User: A phenylalanine sits midway along a strand at this site, between a histidine and a threonine. It belongs to the target, a class IV aminotransferase from Actinomycetes, and the binder is a 63-residue minibinder.

Target: MASRELNGHPVTAGELQTLALTNYGHFTTMRARHGRVRGLALHLRRLTDDSRTLFHADLDPDRVRALARRLAPVTTPDVVLRVTVFDPALDLGRLAADAHPAVLVTCLL

Starting binder: MEIDEDAPPSVRRIARQLAERYDNVEKVTIKPIELEDFTIYEIVFKFKDDPDSESGVFLAERR

In silico complex, binder last:
């Protein structure tokens, strides 16, 4: 059972290492109870605003919602989710290059 | 709004700019994570009316 997915697929250790070593991105942490998140629209808006600011990229909030639902379906009583947006191919020496950010969803209990 | 003062001016400026896009940020914390060639700053926003949520940004600066 996956507790961490990058773009909807189980994340690899190598991809997590890339996040740790390039570490340019943004996140939101939210609590989901029975598939519901208080202030979900605000969380999604912050993610889209931050992706535009940091990556000049248009993050689709409906796609993010679907990705989060994969790890916190309505049958889940209480979990903390963290949505992290980063570019797994980003080189810190080339921050001006066209970014292709990915969406990592992590279930934190 | 309270902003952690221990970070470099460039990081604090970015943190303030990002926080000011929202009207309910209560506190901004900035945690440095030191690596060999970089310092990574975790910038976390806490909101007045929602203690269960956080937002944030990771930024790297070359040393």

What are the answers based on?

Advisor: Every structure and every effect on binding is computed, and none is measured. The starting binder has no reliable predicted placement on the target. Each variant is compared with the parent, the best design so far, and swaps always refer to binder residues.

User: Does D50->E give the target a stronger partner?

Advisor: Yes, a stronger one is predicted. The binder now settles into place, with E50, in a loop, forming a salt bridge to target R46. The extra methylene may help the carboxylate reach the arginine. This variant becomes the parent.

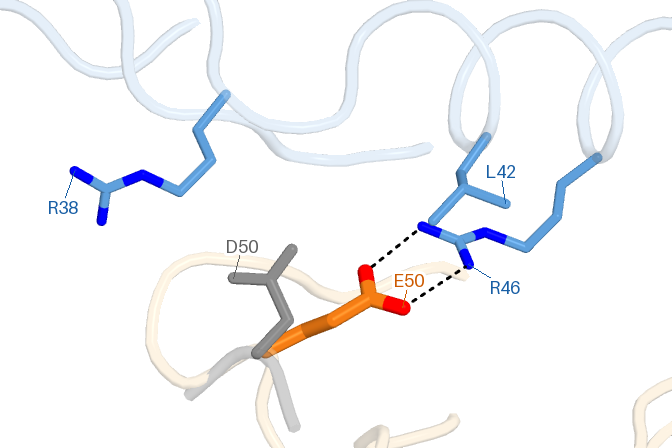
D50->E near target R38, L42 and R46, with the old side chain gray, the new one orange and target residues blue. Throughout, dashed lines are the polar contacts of just the one model drawn; the text follows the consensus of the predictions, so the two can differ.

User: How does E50->S change affinity?

Advisor: It probably lowers it sharply in the model, so E50 stays. The binder loses its dependable placement. Serine is short and uncharged, and cannot replace the salt bridge to target R46 that seems to anchor this parent.

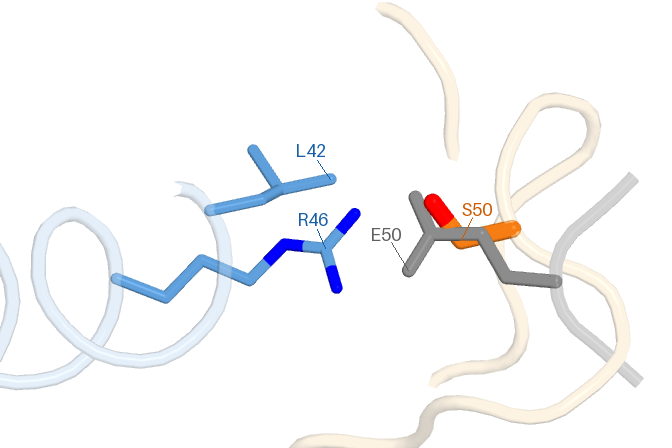
E50->S beside target L42 and R46.

User: Is the effect of S53->A with A60->R positive, negative or null?

Advisor: Positive, by prediction, and both carry forward. Loop residue 53 gives up a hydrogen bond to target H43 and only grazes target T29, H43 and R46. On the third strand, A60 rests against target N23 and L92, whereas R60 rests against N23 and bonds with it backbone to backbone. Better strand pairing may explain the gain, but neither swap is tested alone.

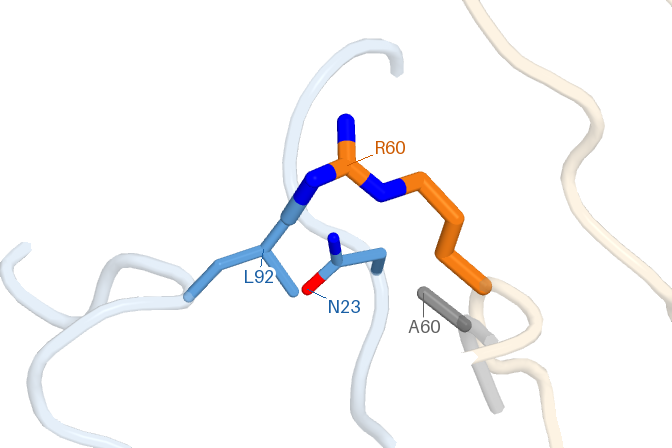
A60->R with target N23 and L92.

User: For binding, is the A53->F variant an upgrade or a downgrade?

Advisor: A large predicted downgrade, so alanine stays. A53 lies just within reach of target T29, H43 and R46, while F53 leaves no credible placement. A ring is probably too bulky for a spot that accommodates serine or alanine.

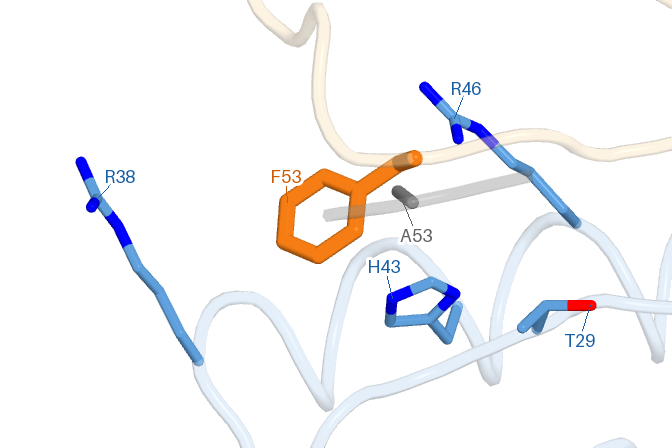
A53->F among target T29, R38, H43 and R46.

User: Do I33->R and E54->R together make a stronger partner?

Advisor: Yes, the prediction is stronger, and both join the parent. Position 33, on the first strand, has no lasting target contact either way. Position 54, on the third, keeps its backbone pairing with target T29 but drops a backbone hydrogen bond to target T28. Binder F58 also gains contact with target T22. These changes don't clearly explain the gain or show which swap supplies it.

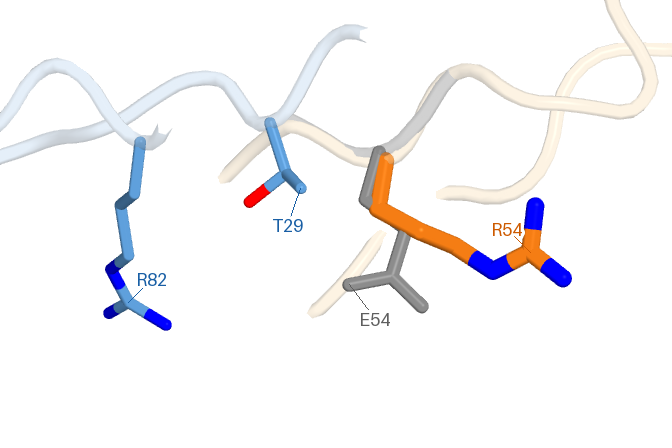
E54->R near target T29 and R82.

User: What does R21->N do to affinity?

Advisor: It probably raises it, according to the model, and is kept. This helix position trades a salt bridge with target D50 for a faint touch on target T53. Meanwhile binder Y22 settles against target D50, binder I40 meets target N23, and binder S55 hydrogen-bonds to target T28. Binder F58 leaves target T22, and binder R60 loses a hydrogen bond to N23. The smaller residue may let the interface reseat, outweighing the lost charge pair.

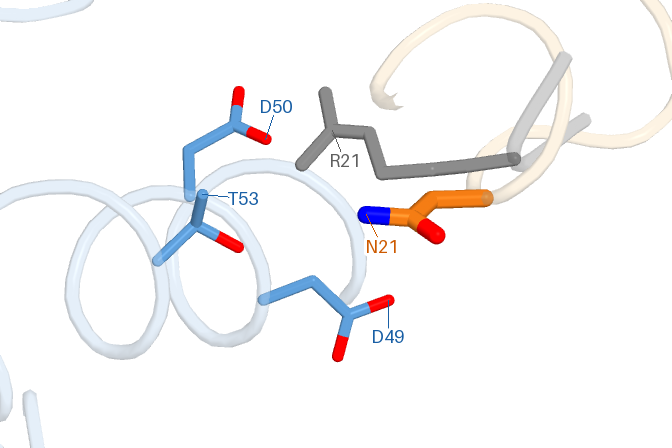
R21->N facing target D49, D50 and T53.

User: Is F38->A positive, negative or null?

Advisor: Null in the prediction, so the parent stands. F38, on the second strand, only brushes target N23, and alanine makes no lasting contact. Binder D52 gains a salt bridge to target R31, without a net benefit. The ring appears to contribute little.

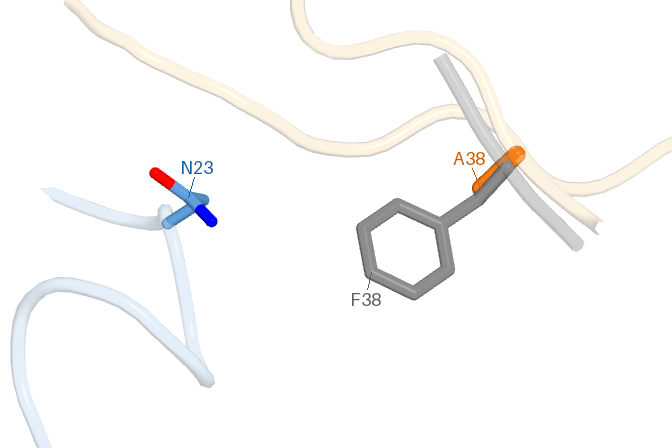
F38->A near target N23.

User: Is F47->H with D52->L an upgrade or a downgrade?

Advisor: A steep predicted downgrade, and neither is kept. In the parent, second-strand F47 lies against target R46 and loop residue D52 against target R31. The variant has no reliable placement. One swap makes a packing ring smaller and more polar, and the other removes an acid beside an arginine. Either could be responsible.

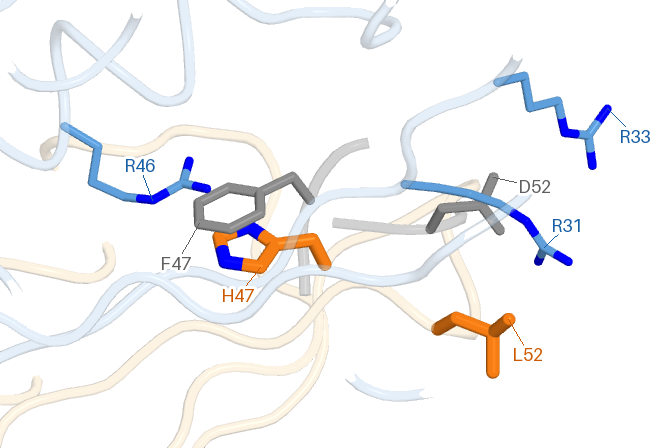
D52->L and F47->H with target R31, R33 and R46.

User: Would N21->Q with D52->K give a stronger partner?

Advisor: No, a weaker one is predicted, so both are dropped. Q21 goes beyond asparagine's light touch, lying against target D49 and hydrogen-bonding to target D50 and T53. K52, however, replaces an acid with a positive charge near target R31 and R33. Binder I40 and F58 lose contact with target N23, and F58 with target F27 too. Repulsion is a plausible cause, though the swaps aren't separated.

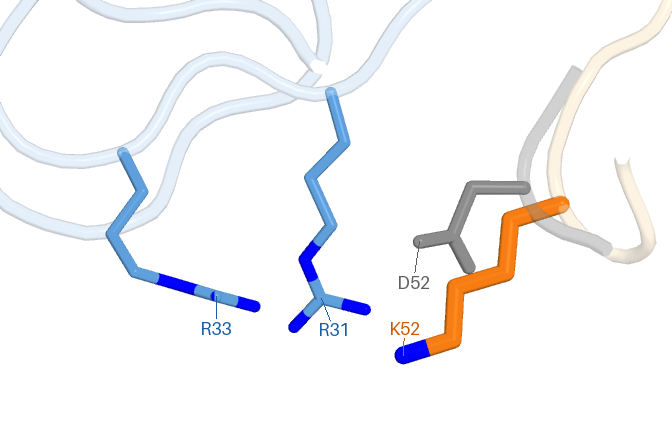
D52->K beside target R31 and R33.

User: How does L18->V change affinity?

Advisor: The model suggests it raises it, and V18 enters the parent. Leucine in this helix skims target D50 and T53, and valine skims only D50. The gains appear at binder N21, which now lies against target D49 and hydrogen-bonds to its backbone and to target D50. A shorter side chain may let the helix sit more snugly.

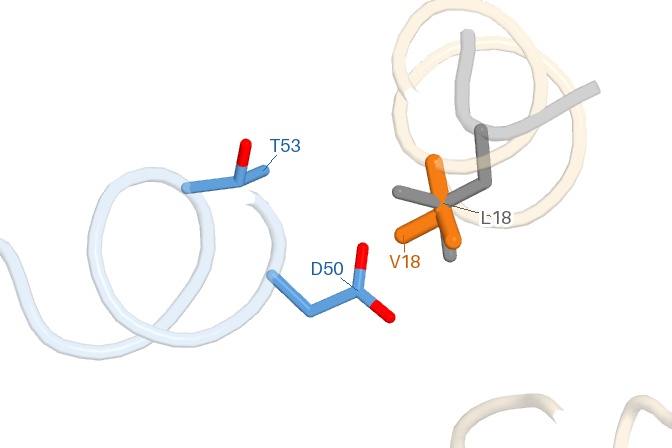
L18->V near target D50 and T53.

User: Is the effect of G56->M positive, negative or null?

Advisor: Strongly negative in the prediction, so glycine stays. This third-strand position keeps its backbone pairing with target F27, and methionine adds contact with that residue. But binder E42 loses its own contact with F27, and binder N21 loses its hydrogen bonds to target D49 and D50, although binder V18 reaches target T53. The added side chain seems to push the other contacts out of position.

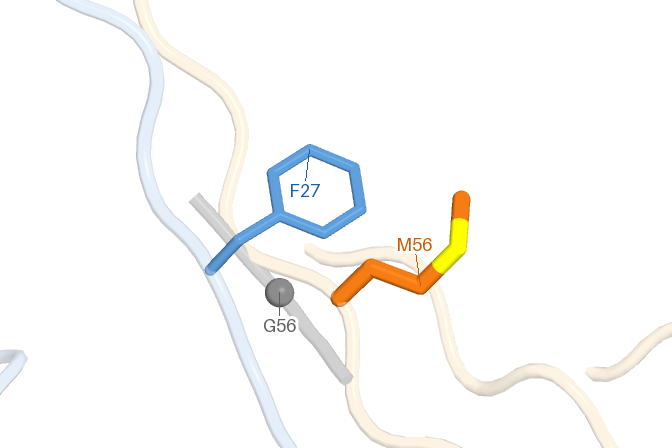
G56->M against target F27.

User: Upgrade or downgrade for I40->S?

Advisor: Neither; it is a predicted sideways move and isn't adopted. On the second strand, isoleucine leans on target N23, while serine hydrogen-bonds to it. That asparagine seems to accept either kind of neighbor.

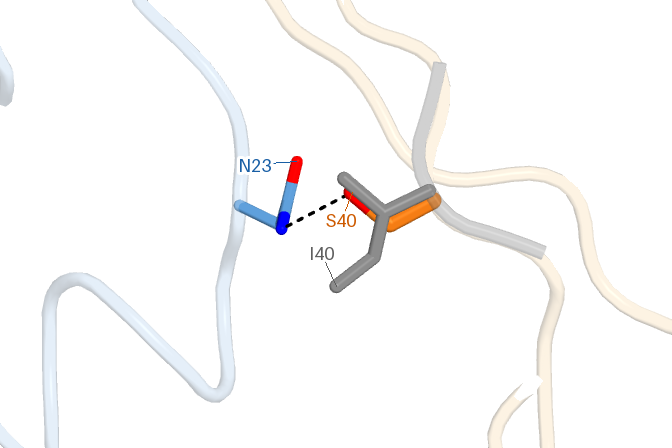
I40->S beside target N23.

User: Does going back with E50->D make a stronger partner?

Advisor: No, an equivalent one by prediction, and E50 remains. Glutamate touches target L42 and forms a salt bridge with target R46, whereas aspartate rests against target R38. The longer acid helps in the starting design but appears dispensable now, perhaps because other contacts hold the binder in place.

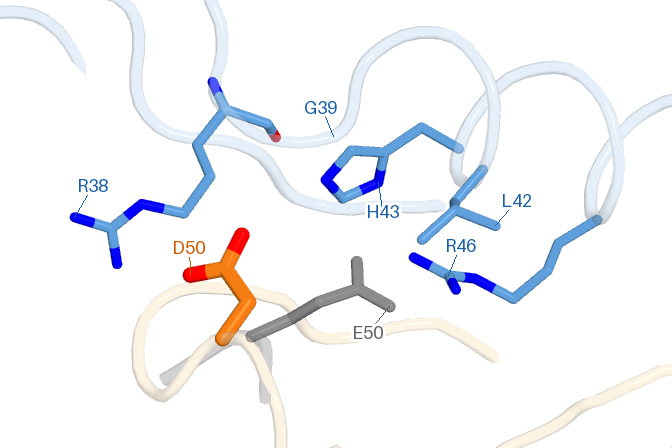
E50->D among target R38, L42, H43 and R46.

User: How does S55->A affect affinity?

Advisor: It probably leaves the modelled affinity unchanged, and the parent keeps serine. Alanine preserves this third-strand position's contact with target T28 but loses the hydrogen bonds to target T28 and R46. The hydroxyl apparently adds little, perhaps because its bonds only replace ones made with water.

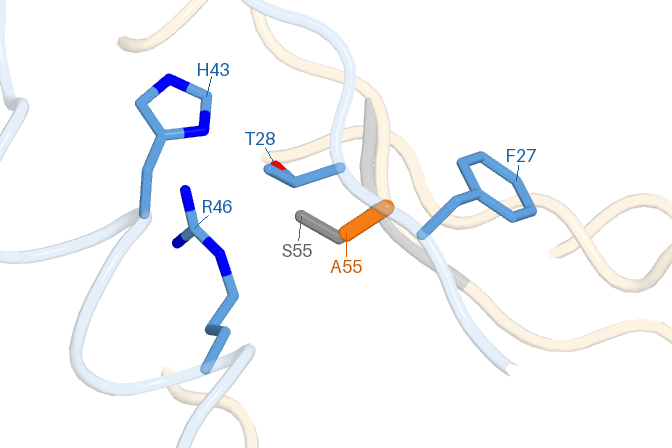
S55->A near target F27, T28, H43 and R46.

User: Is Q17->K positive, negative or null?

Advisor: The predicted effect is null, so Q17 stays. Both side chains reach from the helix to lie against target T53. Their similar aliphatic stems may matter more than their tips.

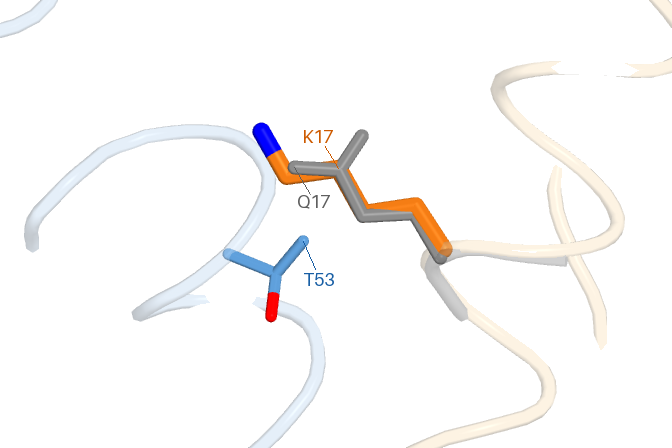
Q17->K beside target T53.

User: Is the R60->Q variant an upgrade or a downgrade?

Advisor: Neither, in the prediction, and R60 is retained. In this parent, arginine hydrogen-bonds to the backbone of target L21 and touches target L92. Glutamine instead rests on target N23 and hydrogen-bonds to it. Both keep the backbone pairing with N23, which suggests the positive charge isn't essential.

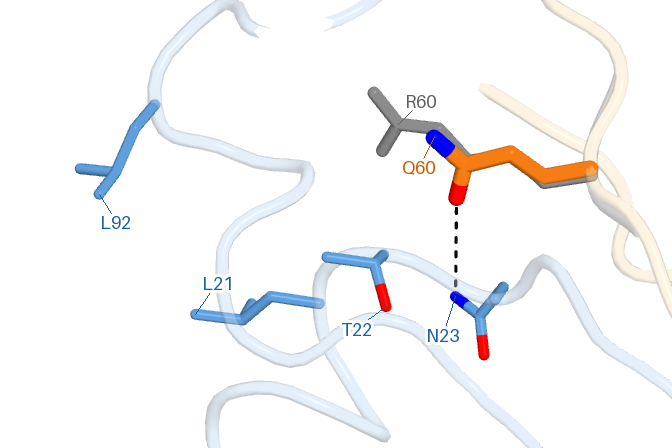
R60->Q with target L21, T22, N23 and L92.

User: Do G56->S and L59->Y give a stronger partner?

Advisor: No, a far weaker one is predicted, and both are discarded. In the parent's third strand, G56 pairs with target F27 and L59 grazes target N23 and Y24. The variant has no trustworthy placement. Crowding at 56 would fit the methionine result, but the larger tyrosine could also be responsible.

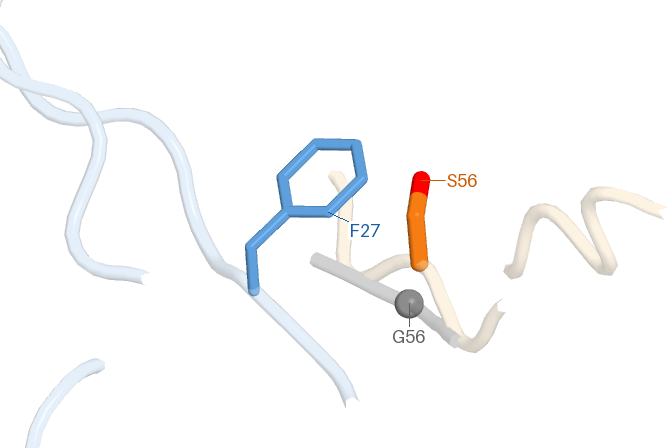
G56->S beside target F27.

User: How does R54->M change affinity?

Advisor: Probably not at all, by the model, so R54 stays. Both residues make backbone hydrogen bonds to target T28 and T29, and methionine adds contact with T29 to no clear benefit. The backbone seems to do most of the work here.

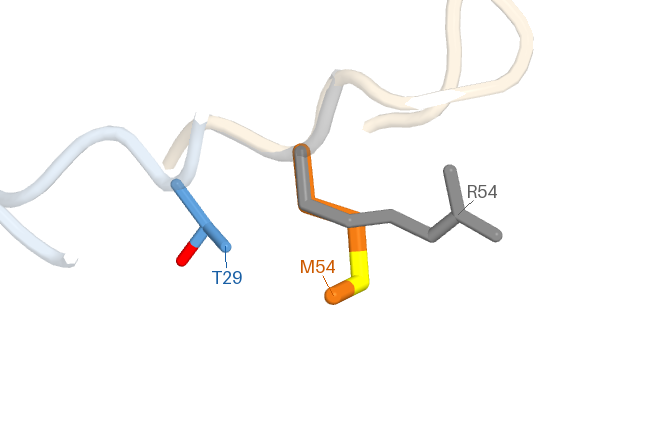
R54->M next to target T29.

User: Which design comes out best overall?

Advisor: The parent carrying L18->V, R21->N, I33->R, D50->E, S53->A, E54->R and A60->R. It is predicted to bind far better than the start, with a confidently modelled interface.

Final binder: MEIDEDAPPSVRRIARQVAENYDNVEKVTIKPRELEDFTIYEIVFKFKDEPDARSGVFLRERR

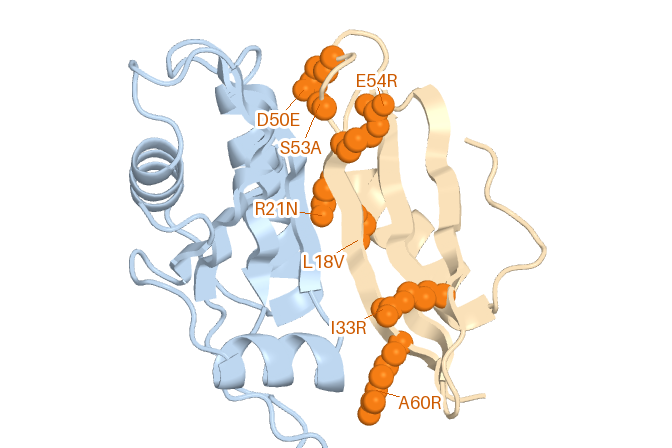
The final complex, with the target pale blue, the binder pale orange and side chains that differ from the start as orange spheres.

User: What does this target want from a binder?

Advisor: The predictions favor a strand that pairs with the target's backbone, with binder R54, G56, F58 and R60 meeting target T29, F27, G25 and N23 respectively. Glycine is favored at 56, while 54 and 60 tolerate other long side chains. Binder V57 lies against target H26 and L54, and F58 spreads across target L19, N23 to H26 and T84, though neither is varied.

Around that strand, the modelled interface pairs binder acids with target arginines: E42 with R82, E50 with R46 and D52 with R31. Aspartate also serves at 50 once the rest is established. Binder Y22 and F47 lie against target R46. In the helix, the predictions favor compact V18 and polar N21, which hydrogen-bonds to target D49, D50 and T53. Binder positions 17, 38, 40 and 55 tolerate the swaps tried.

The predictions argue against bulk at binder positions 53 and 56, and against removing the acid at 50, at least in an early design. Less certainly, since the evidence comes from paired swaps, they disfavor a hydrophobic or positive residue at binder position 52, next to target R31 and R33.